The target is the tRNA threonylcarbamoyladenosine biosynthesis protein TsaE from a Gammaproteobacteria bacterium.

Target sequence: MPHRTVTSLGDAQTQRIGAALARGLPTDPPSRALRVYLQGELGAGKTTLVRGLLRALGVTGSVKSPSYSLLESYACPPWRVLHLDFYRLSDPQEVLALGLADHDERHTLWLVEWPERGESMLPAADLIVRLSGAASAHRLAFEAHGSVGESWLRRVSQEPEFSDAEH

Starting minibinder sequence: MSEVERLRRLLERSPRGGRVEADVFARSDEEFRRLVRVILRLARGVIRRAIRGNKSVAFGVDRGPDYFEVRLRIEDRDFELTLRRRR

Predicted starting complex, target first:
């Protein structure tokens, strides 16, 4: 299974790694959503990575969301981005309101924090990112799944943010 | 009477958003959960239409044994429904 591990020394670097993910998005994606699942403890940098990706896709200004959001969506033509956070998920009924099958289409990107809490409701990822370490030094372990994920990770690995050694 | 219908009308007819707060009578936990399910299905339809229309959406819930709250933002319009259960 293709993988790559990078180290980030702070929020700014984590955001730049997220921006690299955005630059690696395919120009001819499949007729389904692309899915990135983000795993890691609170404070591991998951939301910081998402912010960097969204900024690279042109999201500007303040992010307006309820304090306990399950879903935030962004129109970033040609892409639509769904940022899902299952940290507070307490009842499977709440996932039904999201209607994920309604958004499983071309040029849709799912960014899912705490995917393990939605396990039975989530299809397979294209990329899994495991974030670990302290706030001042994070490891981001990227795993690619399937041909779409593998091609995506290959493109992203050409970015300066991914120049670290594999080992 | 129908709090679901009040929420639906708010979402359809309020260009600036709005809030509904309501006390509802539900004699059992299951009766309250059924009302919550109806509201969540309504929210799904609204979210689906907004995302298909390329609008920004934020959605969240908060709940306890005797209350349920939905917050929904579509572009710059904020919608909120708070239900408090009465026995």

Nothing was measured: all structures and effects on binding are a model's predictions.

The first design put glutamate in place of the binder's Arg6 and scored level with the parent sequence. Neither side chain, on the first helix, made lasting contact with TsaE, which probably explains why reversing the charge mattered little. The edit was not kept.

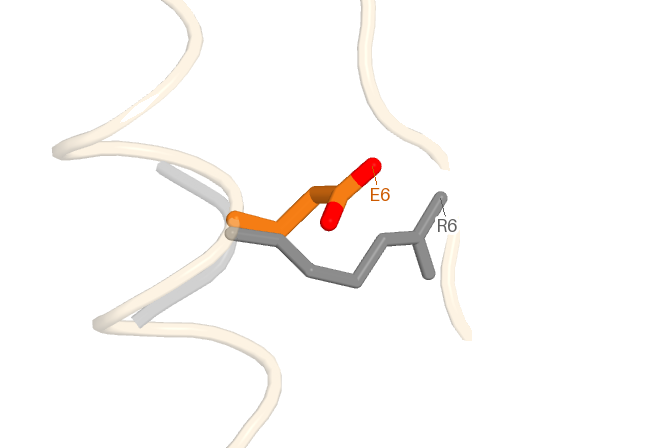
Glutamate in place of Arg6, with the old side chain gray, the new one orange, and no target residue (blue in other close-ups) near enough to draw. Here and below, any dashes link polar atoms that lie close in one sampled model; the discussion ignores those that don't recur across predictions.

Glutamine in place of Arg44, lysine in place of Arg48 and histidine in place of Arg71 together left predicted binding unchanged and were not retained. On the binder's second helix, Gln44 still lay against the target's Ala97 and Gly99, trading a salt bridge to Asp102 for a hydrogen bond, while Lys48 formed its own bridge to that aspartate. On the third strand, His71 still touched the target's Tyr68 but lost the hydrogen bond to it and the contact with Pro66. Keeping a positive partner for Asp102 may have cushioned these changes.

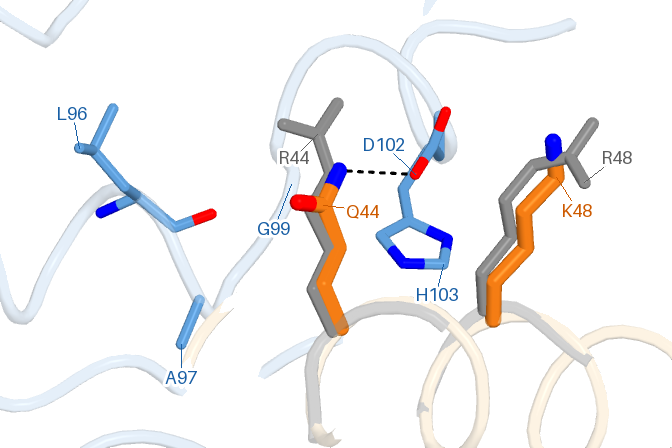
Glutamine in place of Arg44 and lysine in place of Arg48, with target Ala97, Gly99 and Asp102.

A design with leucine in place of Ile47, methionine in place of Arg48 and asparagine in place of Arg73 scored below the parent sequence and was dropped. Leu47 lost its light touch on the target's Leu71 and His103. Met48 still rested on Asp102 but offered it no countercharge. The short Asn73, on the third strand, gave up the arginine's hydrogen bond to the backbone of target Lys64. Any of these could have contributed.

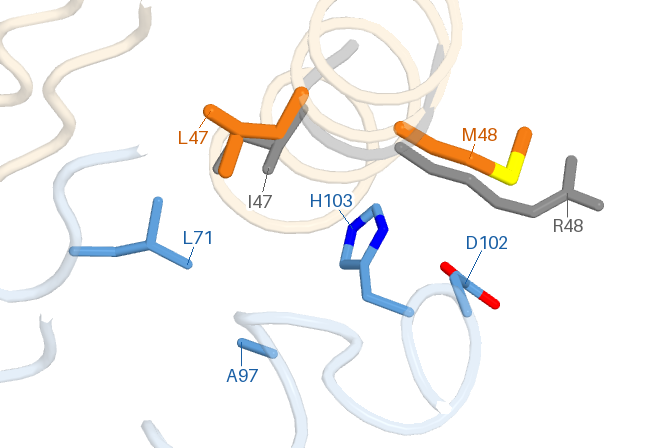
Methionine in place of Arg48 and leucine in place of Ile47, with target Leu71, Asp102 and His103.

Asparagine in place of Ile51, glutamine in place of Asn54 and histidine in place of Asp76 were strongly disfavored by the calculation. Ile51, on the second helix, had packed against the target's Ser73 and His103; asparagine hydrogen-bonded to both and to Arg80. In the following loop, Gln54 lost the hydrogen bond to Arg80, while position 76 stayed clear of the target. Polar groups must shed water to enter an interface, so the new bonds may not have repaid the lost hydrophobic packing.

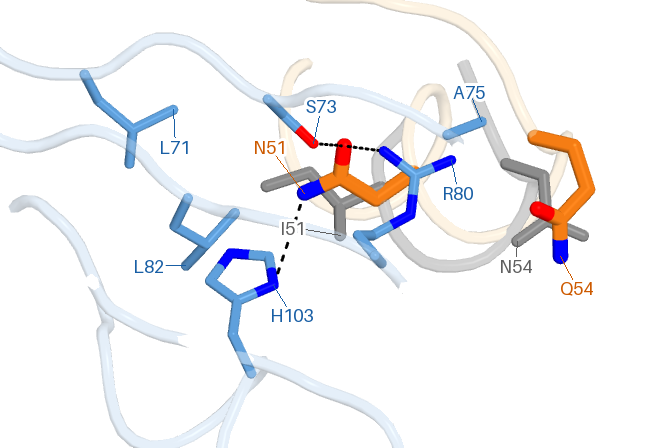
Asparagine in place of Ile51 and glutamine in place of Asn54, with target Ser73, Arg80 and His103.

Next came alanine in place of Leu40, lysine in place of Arg44 and leucine in place of Ile51, which scored far below the parent sequence. The original residues had formed a stripe along the second helix, meeting the target's Ala97, Gly99, Asp102, Ser73 and His103. The edited binder could not be placed reliably on TsaE, leaving no new contacts to interpret.

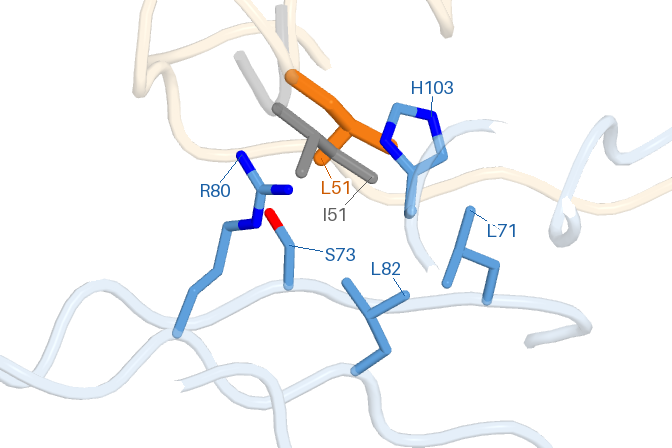
Leucine in place of Ile51, with target Ser73, Leu82 and His103.

Alanine in place of Val57 was predicted to diminish binding sharply. This residue on the binder's second strand kept its backbone hydrogen bonds to target Ser73, so the contacts did not explain the drop. Valine suits a β-strand much better than alanine does, and it may have steadied the edge that paired with TsaE.

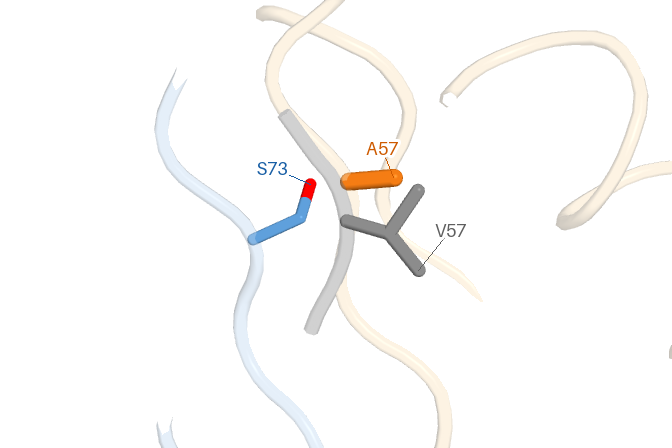
Alanine in place of Val57, with target Ser73.

The calculation also heavily disfavored leucine in place of Ile51 combined with leucine in place of Gly60 and glycine in place of Arg71. Leu51 touched the target's His103 but no longer Ser73, and the binder's Asn54 lost its bond to Arg80. Leu60, on the second strand, settled against target Tyr68, whereas Gly71 gave up both Tyr68 and Pro66. Glycine may also have loosened the binder's sheet. The parent sequence remained the starting one.

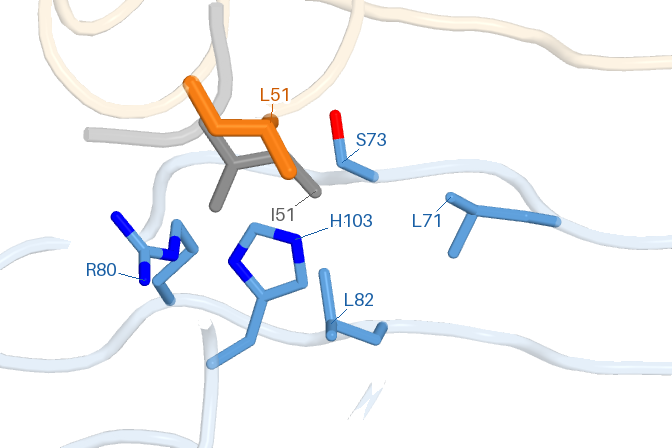
Leucine in place of Ile51, with target Ser73, Arg80 and His103.

Glutamate in place of Arg6, serine in place of Ala58 and leucine in place of Phe59 were together predicted to boost binding, and this design became the parent sequence. On the second strand, Ala58 had touched target Ser65; serine's hydroxyl instead hydrogen-bonded to Glu72. Leu59 kept the backbone pairing with target Leu70 and Leu71 and the packing on Leu70, but no longer reached Leu98. The binder's Arg33 and Arg37 also engaged target Asp91, the latter through a salt bridge. Since Glu6 alone had been neutral, the strand edits were the likelier cause, though neither was tested separately.

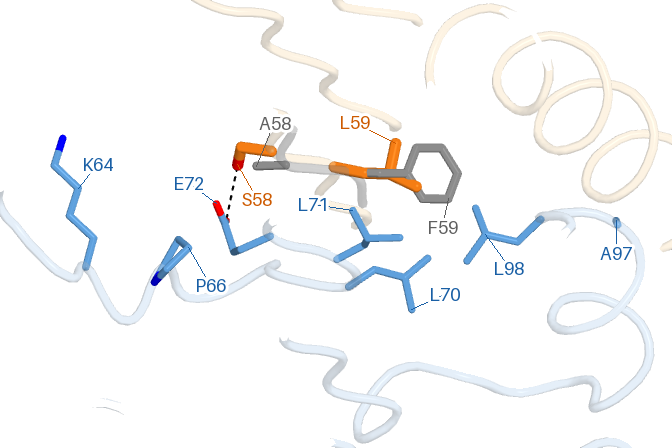
Leucine in place of Phe59 and serine in place of Ala58, with target Leu70, Leu71, Glu72 and Leu98.

With alanine in place of Glu3, the design scored above the parent sequence and replaced it. Neither residue, early in the first helix, held any contact with TsaE, although the binder's Lys55 gained a backbone hydrogen bond to target Ser73. The effect was presumably indirect, and the contacts did not reveal its route.

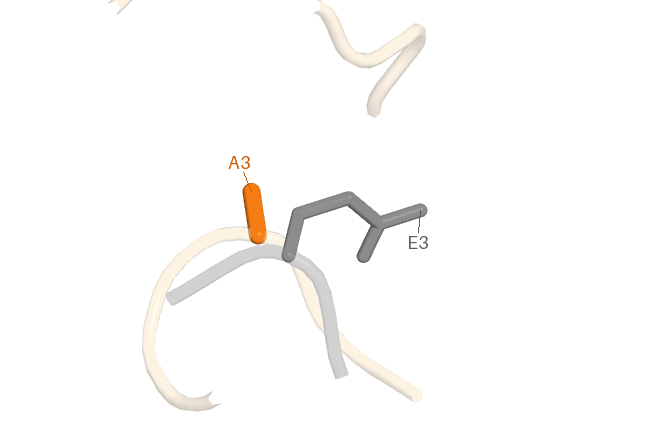
Alanine in place of Glu3, with no target residue near enough to draw.

The calculation was indifferent to glutamine in place of Ser56, which was not adopted. In the loop before the second strand, serine had grazed target Ser73, and the longer glutamine merely brushed Tyr74 as well.

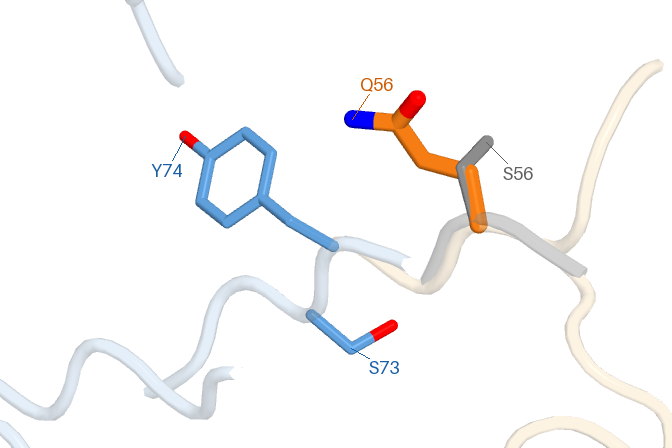
Glutamine in place of Ser56, with target Ser73 and Tyr74.

Lysine in place of Arg52 scored about even, leaving the parent sequence as it was. At the end of the second helix, both residues formed a salt bridge with target Glu105 and a backbone hydrogen bond to Arg80, so either positive side chain seemed to serve.

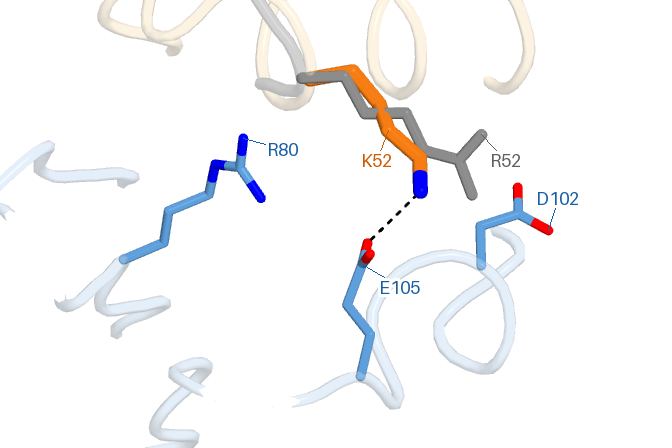
Lysine in place of Arg52, with target Arg80 and Glu105.

Threonine in place of Ser2 made no appreciable difference to predicted binding and was set aside. Both small polar residues sat at the binder's amino terminus without engaging TsaE.

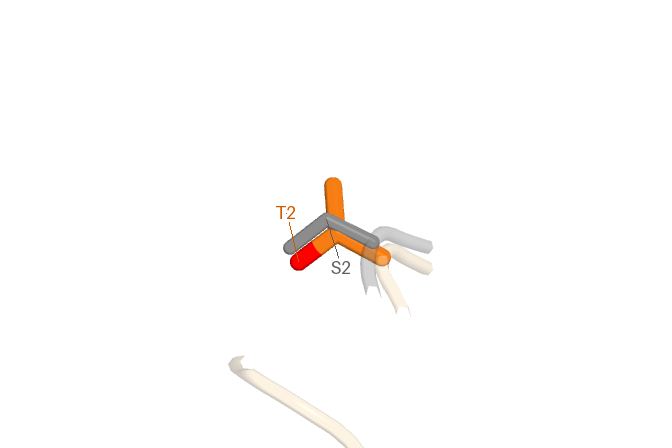
Threonine in place of Ser2, with no target residue near enough to draw.

Leucine in place of Gly60, now alone, was neither favored nor disfavored and was not kept. It turned glycine's glancing contacts into packing against target Tyr68 and Ser69. This tolerance suggested that the earlier design containing Leu60 had suffered more from Leu51 or Gly71, although the parent sequence had since changed.

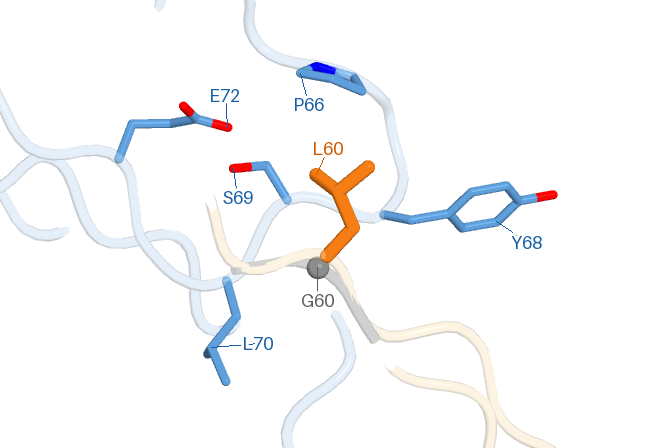
Leucine in place of Gly60, with target Tyr68, Ser69 and Leu70.

Threonine in place of Ile47 was predicted to diminish binding. Isoleucine, on the second helix, had only skimmed target Leu98 and His103. The smaller, more polar threonine reached neither, and the binder's Leu59 lost its packing on target Leu70. Ile47 may therefore have supported the hydrophobic fit between helix, strand and target.

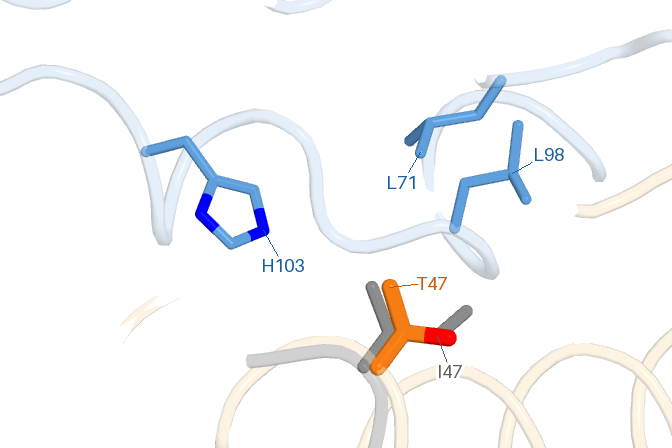
Threonine in place of Ile47, with target Leu71, Leu98 and His103.

A design carrying glutamate in place of Arg33, glutamate in place of Arg44 and alanine in place of Arg71 scored far below the parent sequence. Glu33 sat near target Asp91, and Glu44 put another negative charge beside Asp102, where arginine had made a salt bridge. The bridge from the binder's Arg37 to Asp91 also vanished. Arg71 had already lost its hold on the target in this parent sequence, making repulsion from the glutamates the likelier explanation.

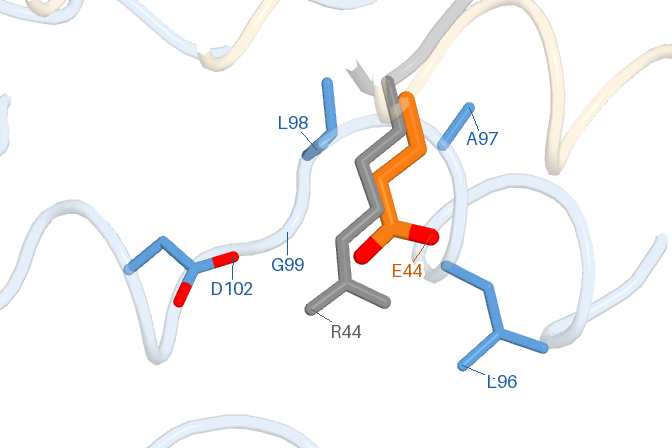
Glutamate in place of Arg44, with target Ala97, Gly99 and Asp102.

Serine in place of Asn54 was disfavored by the calculation. Asparagine had rested on target Ala75 and hydrogen-bonded to Arg80; the shorter serine held Arg80 only through a backbone bond. The binder's Lys55 and Val57 each lost a hydrogen bond to target Ser73, and despite new contacts nearby, the loop appeared less well anchored.

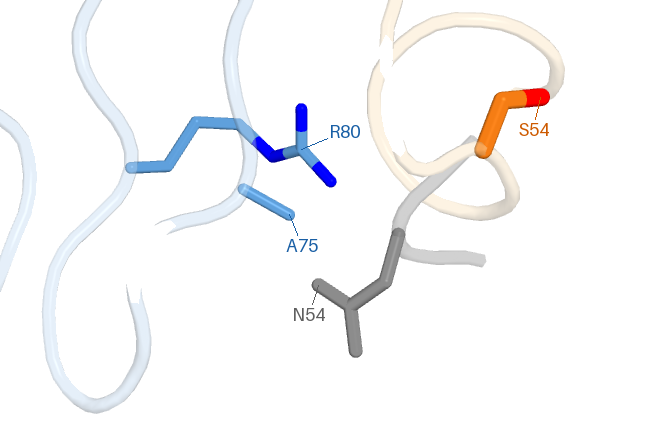
Serine in place of Asn54, with target Ala75 and Arg80.

The best design carried Ala3, Glu6, Ser58 and Leu59. It scored far above the starting sequence, with a confidently predicted interface.

Its sequence was: MSAVEELRRLLERSPRGGRVEADVFARSDEEFRRLVRVILRLARGVIRRAIRGNKSVSLGVDRGPDYFEVRLRIEDRDFELTLRRRR

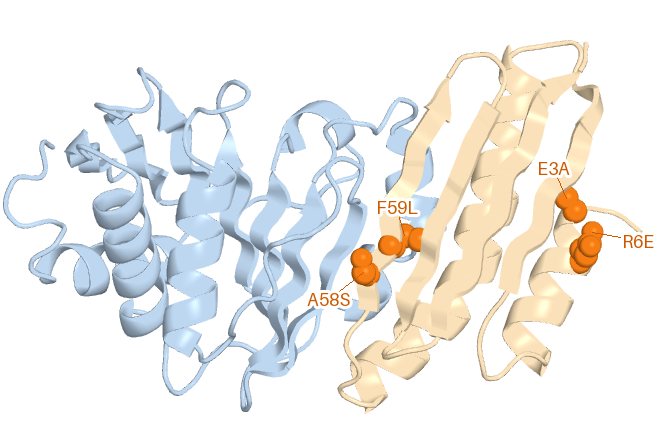
The final complex, with TsaE pale blue, the binder pale orange and side chains differing from the start as orange spheres.

The predictions favored a binder that laid a strand along one stretch of TsaE and a helix beside it. Binder residues 57, 59 and 61 paired through their backbones with target Ser73, Leu71, Leu70 and Tyr68. Valine was preferred to alanine at 57, and serine at 58, bonding to target Glu72, was favored in combination with leucine at 59. At the strand's end, the binder's Asp62 and Arg63 met the opposite charges of target Arg88 and Glu94.

On the helix, the favored designs kept hydrophobic Leu40, Ile47 and Ile51, followed by Asn54 to reach target Arg80. They presented positive side chains at 33, 37, 44, 48 and 52 to the target's acidic Asp91, Asp102 and Glu105. Lysine served at 52, and glutamine at 44 was tolerated alongside lysine at 48. The calculations argued against acidic residues facing those aspartates and against shrinking positions 47, 54 or 57. Every design that replaced Ile51 also fared much worse, though always with other edits present.